Q: What surface of the target does this minibinder cover?

A: It covers a largely hydrophobic face of beta strands, with neighboring loops and a helix near the N-terminus, on a quercetin dioxygenase-like cupin family protein from Actinoplanes. Every structure and binding outcome here is predicted by modeling, not measured.

Q: The target sequence is: MTALRHMATLSEESADGEFGTRCQRVFPLNLIDDETLGAMGCWLEPGRQTEPDQHDQREMVFVTGGRGTLVSGAESTPLRAGDVVFIEKNHEHVVHCTDEPLTWFSVYWPLKETR

The 78-residue starting binder is: MLSKEEEILELLREIVKELDNEDFLKNPEGRKKFAEAARPFNRPLNKLFTGKAPDIDKTLDEIISALQGMLEVAKKNQ

A model of the two together, with the target as the first chain:
Amino acid sequence: MTALRHMATLSEESADGEFGTRCQRVFPLNLIDDETLGAMGCWLEPGRQTEPDQHDQREMVFVTGGRGTLVSGAESTPLRAGDVVFIEKNHEHVVHCTDEPLTWFSVYWPLKETR
Amino acid sequence: MLSKEEEILELLREIVKELDNEDFLKNPEGRKKFAEAARPFNRPLNKLFTGKAPDIDKTLDEIISALQGMLEVAKKNQ
């Protein structure tokens, strides 16, 4: 199985519930060696928020559509289509979506959490 | 020879390697330039997300091109 089929079939309807949102992994995990990265596309409905998430992985978020807010502790930053946001490891974060469906593509590393 | 998806994965690995360090975290101008270089990445991804990519090969080529530009900027702006 190649990543082409996964990327070509990305859709909100086929995404699974995860982290309080609908997410779909972009690359088949069995093609990645144990030290690299993971990637997923995520869809969040207006008026919703993700579950609090925290992991021993760094994460880069590429906002693909809509608007929202990323909250981590006392910090917050707006999310708009075209934005790129970095999340440091072990920082609890929540994504809020207010008035437009929010979509993003996350890259996180290493693929396996260290704790 | 790698498939286009494998090339995309390799480019992401290289980008992550360049960005996973303290110099990236301390360089707001570099992060800004990286974000600007990443803007072309947004559009082809959105096409895949919304099922509006009638030519998958062309869309993957756009992603590869965007990632190549992002990697170049990541190497220069740590």

The baseline is the best design so far, and each new design is made from it and compared with it. What does replacing binder Phe41 with Leu do?

A: Computed binding goes down. Phe41, in helix 3, rests against target Phe62 and Phe105, while leucine reaches only Phe62. The larger ring probably spans this aromatic patch better.

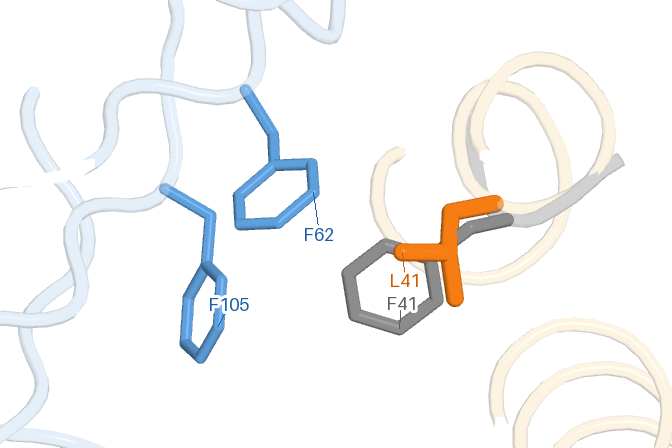
Binder Phe41 to Leu beside target Phe62 and Phe105, with the old side chain gray, the new one orange and target residues blue. Each close-up shows one of several predicted models, with close polar atoms joined by dashes; the text goes by what most predictions agree on, which may be fewer bonds.

Q: What about Gly30 to Asn with Ile63 to Phe?

A: Predicted binding is much weaker, with no reliable bound arrangement. Binder Gly30 has no lasting target contact and Ile63 only grazes target Met7, so the contacts do not explain the loss.

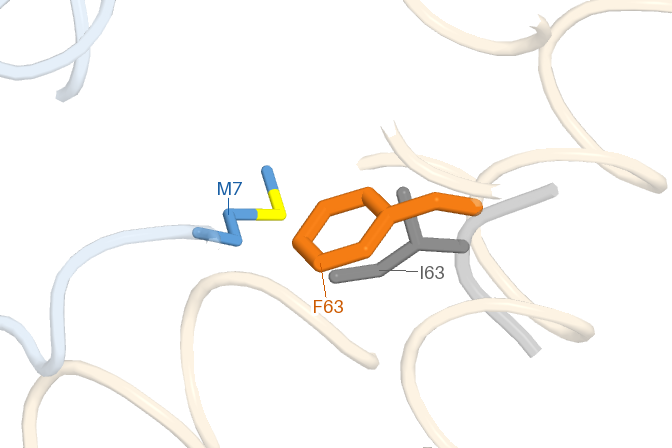
Binder Ile63 to Phe near target Met7.

Q: And Leu12 to Arg with Arg13 to Leu?

A: The swap is computed to be highly unfavorable. In the baseline's helix 1, Leu12 lies against target Phe27 and Arg13 against target Leu37. The new design cannot be placed confidently, perhaps because Arg12 brings charge into a hydrophobic contact, though neither replacement is tested alone.

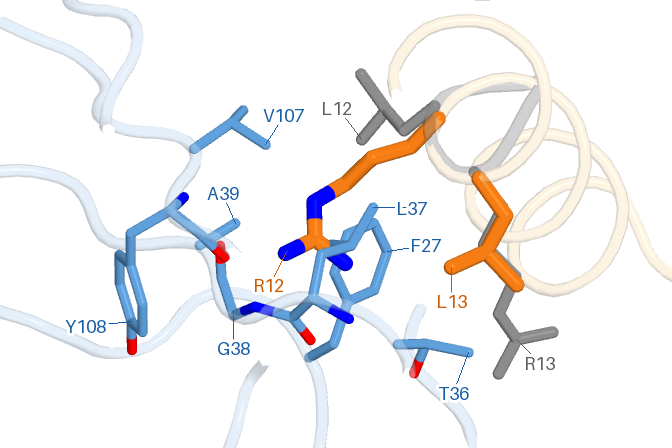
Binder Leu12 to Arg and Arg13 to Leu, overlaid on the baseline pose near target Phe27, Leu37 and Val107.

Q: How does Leu60 to Lys fare?

A: Computed binding goes up, and this design becomes the baseline. Leu60, in helix 4, sits against target Leu4, which lysine only brushes. Elsewhere, binder Arg31 and Phe34 gain contact with target Phe86, while binder Asn42 loses target Thr64. The benefit may come from a shift in how the binder sits.

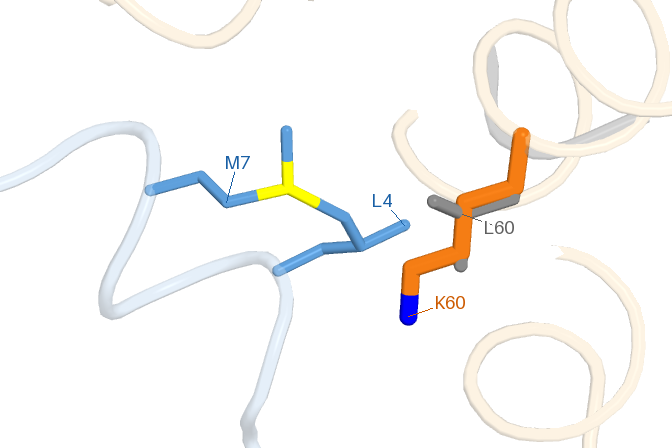
Binder Leu60 to Lys beside target Leu4 and Met7.

Q: What happens with Leu19 to Tyr?

A: Predicted binding is far weaker. Leu19, at the end of helix 1, nestles against target Met60 and Phe86, whereas tyrosine finds no steady partner. Binder Arg31 loses target Phe86, binder Ala35 loses target Val84, and binder Asn46 loses its hydrogen bond to the target Thr64 backbone. The bulky, polar-tipped ring probably does not fit.

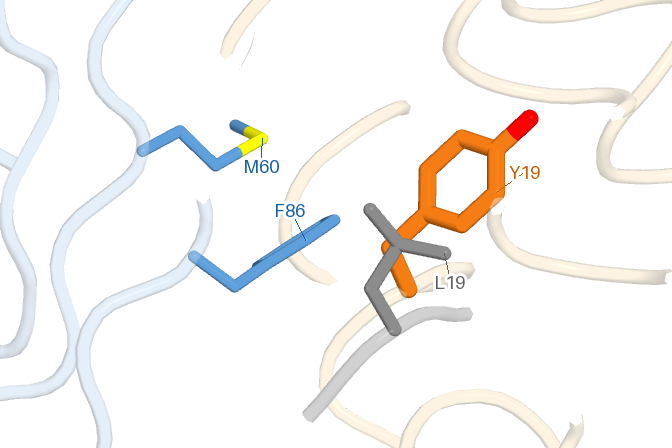
Binder Leu19 to Tyr beside target Met60 and Phe86.

Q: And Asn21 to Leu with Leu25 to Gln?

A: Computed binding goes down sharply. Binder position 21, in a loop, loses its faint contact with target Arg58. In helix 2, Leu25 leans on that arginine, while glutamine only skims it and target Glu88. Binder Ile8 and Arg13 also lose target Phe27 and Leu37, respectively, and the Asn46 hydrogen bond goes, suggesting a widespread disturbance.

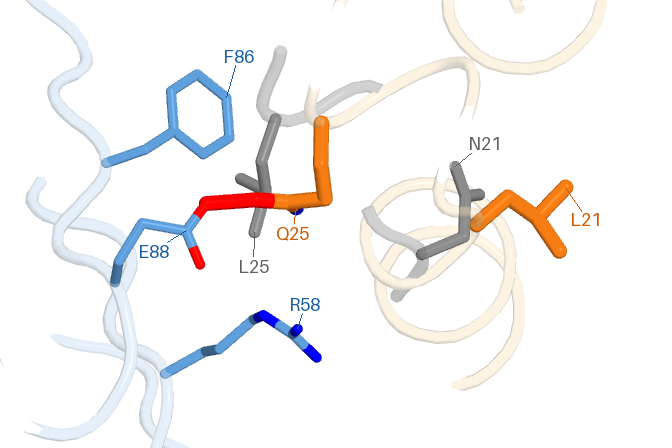
Binder Leu25 to Gln and Asn21 to Leu near target Arg58, Phe86 and Glu88.

Q: What about Asn21 to His with Lys60 to Asp?

A: This pair is computed to be very unfavorable. The light contacts with target Arg58 and Leu4 vanish, although binder Asn42 gains a hydrogen bond to the target Val63 backbone. Reversing the charge at position 60 may matter, but its effect cannot be separated from the histidine's.

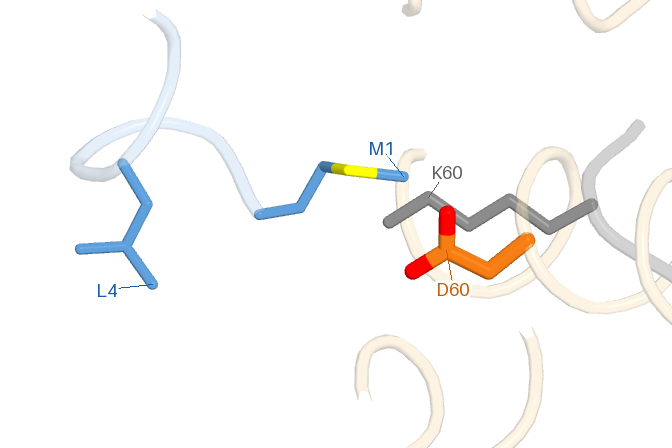
Binder Lys60 to Asp near target Met1 and Leu4.

Q: How about Leu9 to Val with Asn42 to Leu?

A: Predicted binding is much weaker. Binder Leu9 reaches target Phe27 and Leu37, while the shorter valine merely grazes target Leu31. Binder Leu42 stays against target Phe62 and Gly82, but its side chain cannot make asparagine's hydrogen bond to the Gly82 backbone. Binder Arg39 picks up a bond there, while the Asn46 bond is lost. Either replacement could be responsible.

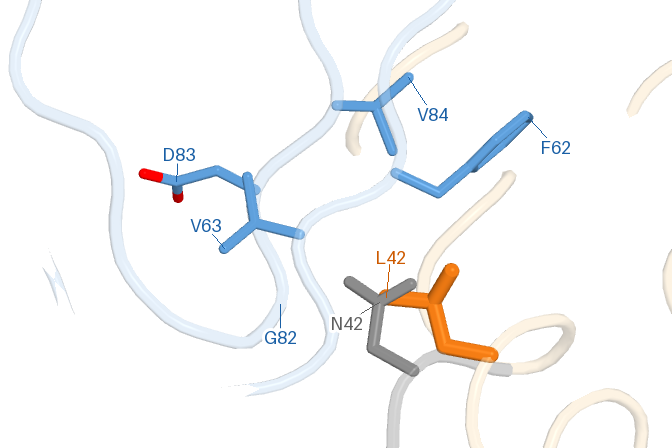
Binder Asn42 to Leu near target Phe62, Gly82 and Val84.

Q: What does Lys60 to Ala do?

A: Computed binding goes down. Both side chains only brush target Leu4. Binder Asn42 regains target Thr64, but binder Leu25 and Arg31 lose target Arg58 and Phe86, respectively. Since lysine outperforms both leucine and alanine, its charge or length may help indirectly.

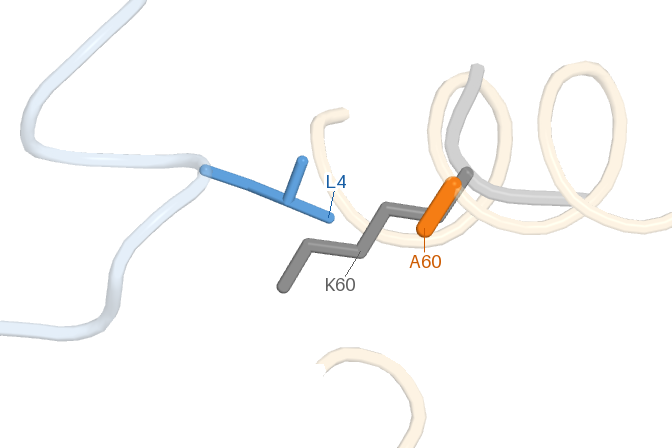
Binder Lys60 to Ala beside target Leu4.

Q: And Asn42 to Trp with Leu45 to Ile?

A: Together they are computed to be strongly unfavorable. Tryptophan contacts target Thr64, Ala81 and Gly82, giving up Phe62 and the Gly82 hydrogen bond. Isoleucine keeps target Thr64 and Phe105 but trades Met7 for Phe27. Binder Leu25 and Ala35 lose their packing, and Asn46 its hydrogen bond. The new shapes may unseat helix 3.

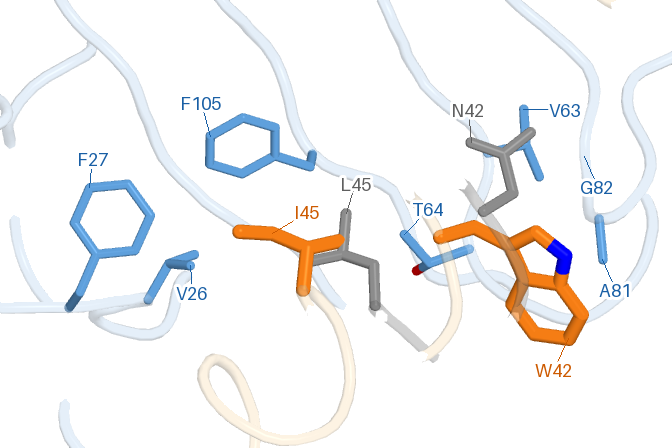
Binder Asn42 to Trp and Leu45 to Ile near target Phe27, Thr64, Gly82 and Phe105.

Q: What about Arg31 to Trp with Leu48 to Phe?

A: Computed binding is essentially unchanged, so the baseline stays. Tryptophan keeps arginine's contact with target Phe86 and adds Met60, Val84 and Val85. Phenylalanine settles against target Met7 and Ala8, where leucine only grazes Ala8. However, binder Phe24 and Phe34 lose target Phe86, and binder Ala35 loses target Val84, so gains and losses may cancel.

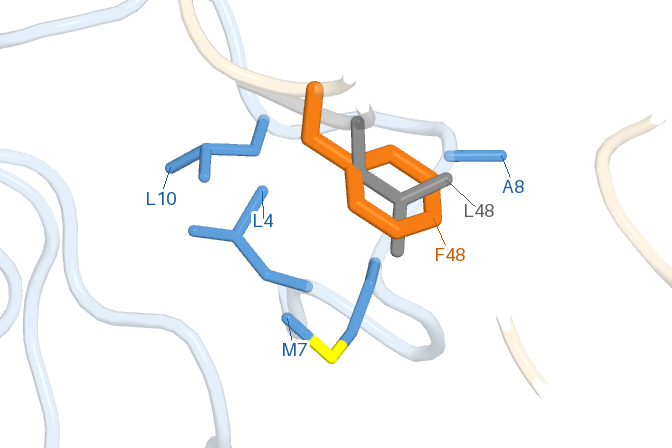
Binder Leu48 to Phe near target Leu4, Met7, Ala8 and Leu10.

Q: How does Arg13 to His with Leu48 to Glu fare?

A: Computed binding goes down steeply, and no dependable complex emerges. In the baseline, Arg13 lies on target Leu37 and Leu48 just reaches target Ala8. A carboxylate may be costly on that nonpolar stretch, though histidine could also contribute.

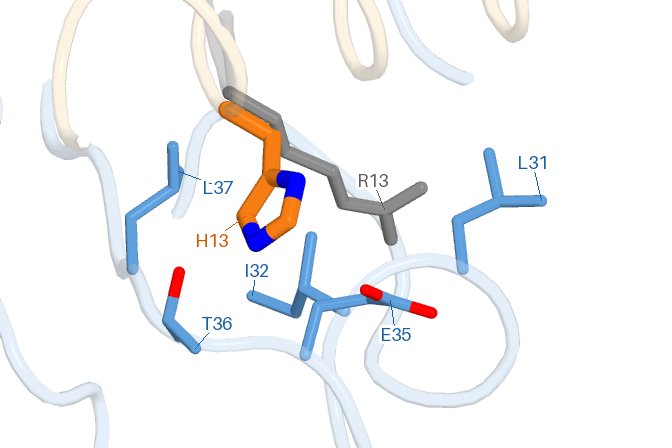
Binder Arg13 to His, overlaid on the baseline pose near target Ile32, Glu35 and Leu37.

Q: And Val16 to Phe?

A: Predicted binding is far weaker. Val16, in helix 1, fits against target Leu37 and Trp109. With phenylalanine the binder's placement becomes uncertain, suggesting too little room for a ring, even a hydrophobic one.

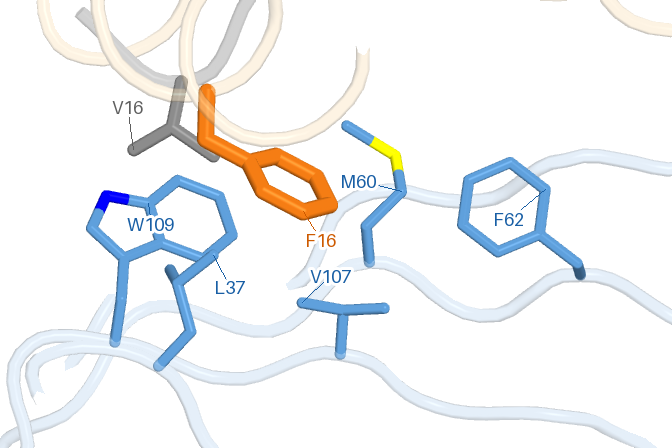
Binder Val16 to Phe among target Leu37, Met60, Phe62, Val107 and Trp109.

Q: What happens with Asp20 to Tyr and Leu48 to Tyr?

A: The design is computed to be highly unfavorable, with no trustworthy pose. Binder Asp20, in a loop, forms a salt bridge with target Arg58 and both touches and hydrogen-bonds to target Trp109. Leu48 has only its slight contact with target Ala8. Losing aspartate's charge seems the likelier cause, but is not isolated.

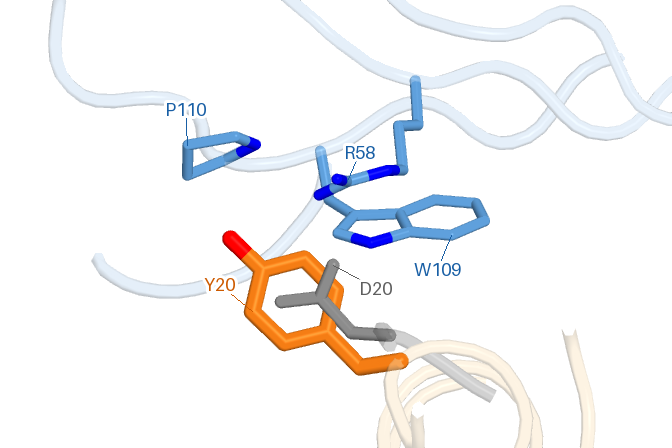
Binder Asp20 to Tyr beside target Arg58, Trp109 and Pro110.

Q: How about Ala35 to Tyr with Leu45 to Pro?

A: Computed binding goes down greatly, leaving no convincing bound structure. Binder Ala35 sits on target Val84, and binder Leu45 on target Met7, Thr64 and Phe105. Proline may disrupt helix 3, and tyrosine may crowd a site that suits alanine.

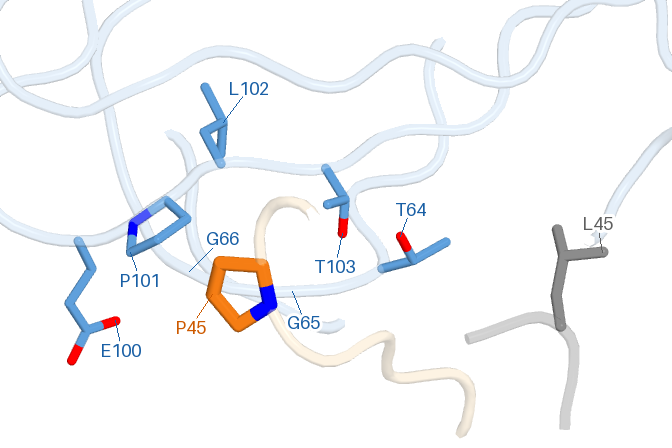
Binder Leu45 to Pro, overlaid on the baseline pose near target Thr64, Gly65 and Thr103.

Q: What does Phe49 to Asp do?

A: Predicted binding is much weaker. Phe49, in helix 3, is surrounded by target Met7, Gly41, Trp43, Trp104 and Phe105. The aspartate design has no reliable placement, probably because a small, charged group suits this aromatic pocket poorly.

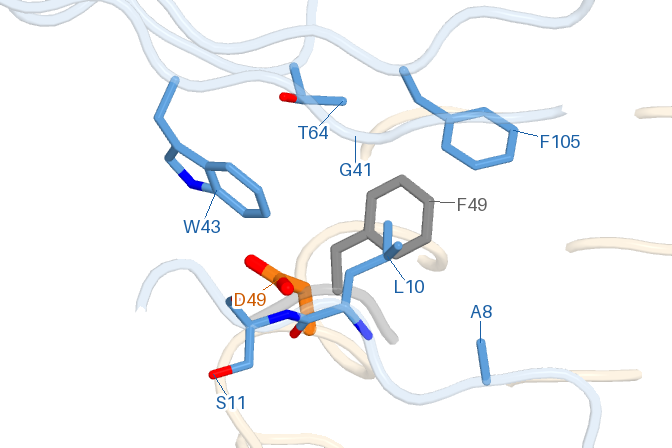
Binder Phe49 to Asp near target Leu10, Gly41, Trp43 and Phe105.

Q: And Leu9 to Tyr with Leu19 to Ile?

A: Predicted binding is stronger, and both replacements join the baseline. Tyrosine keeps leucine's contacts with target Phe27 and Leu37, adds target Glu35 and hydrogen-bonds to the target Thr36 backbone. Isoleucine retains target Met60 and Phe86, while binder Arg13 loses target Leu37. A hydroxyl-bearing ring plausibly suits this border between hydrophobic surface and loop backbone, but the credit belongs to the pair.

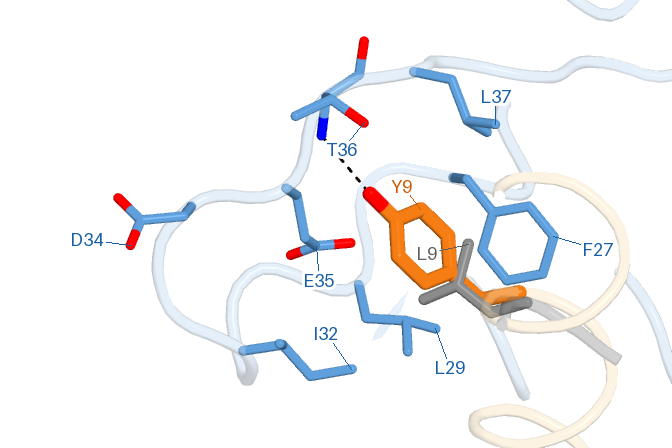
Binder Leu9 to Tyr near target Phe27, Glu35, Thr36 and Leu37.

Q: Which design is best overall?

A: The one carrying Leu9 to Tyr, Leu19 to Ile and Leu60 to Lys. Its predicted binding is much stronger than the starting binder's, and its interface is modeled confidently.

Its sequence is: MLSKEEEIYELLREIVKEIDNEDFLKNPEGRKKFAEAARPFNRPLNKLFTGKAPDIDKTKDEIISALQGMLEVAKKNQ

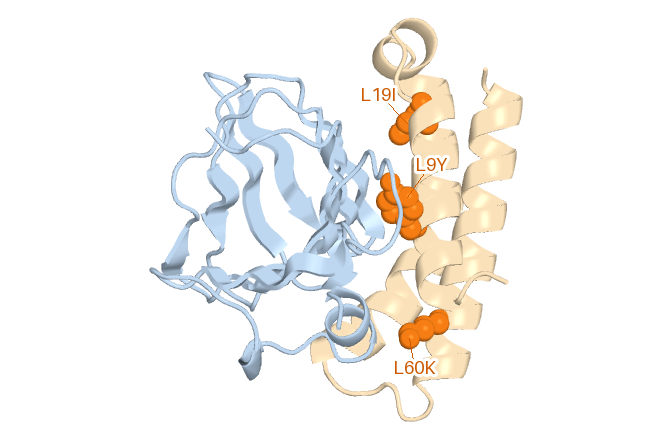
The whole final complex, with the target pale blue, the binder pale orange and side chains that differ from the start as orange spheres.

Q: What does this target want from a binder?

A: The predictions favor a fitted hydrophobic face on helices 1 and 3. Binder positions 41 and 49 suit aromatic rings, one across target Phe62 and Phe105, the other in the pocket by target Trp43. Binder positions 16 and 19 suit aliphatic side chains, and leucines at 12 and 45 complete the face.

Around it, the favored design pairs binder Asp20 with target Arg58 and Trp109, binder Asn46 with the target Thr64 backbone, and binder Tyr9 with the target Thr36 backbone, and has lysine at binder position 60.

On the binder, the predictions argue against large rings at 16 and 19, a smaller side chain at 41 and an acid at 49. Paired replacements also caution, less directly, against charge at 12 or 48, proline at 45 and removing Asp20.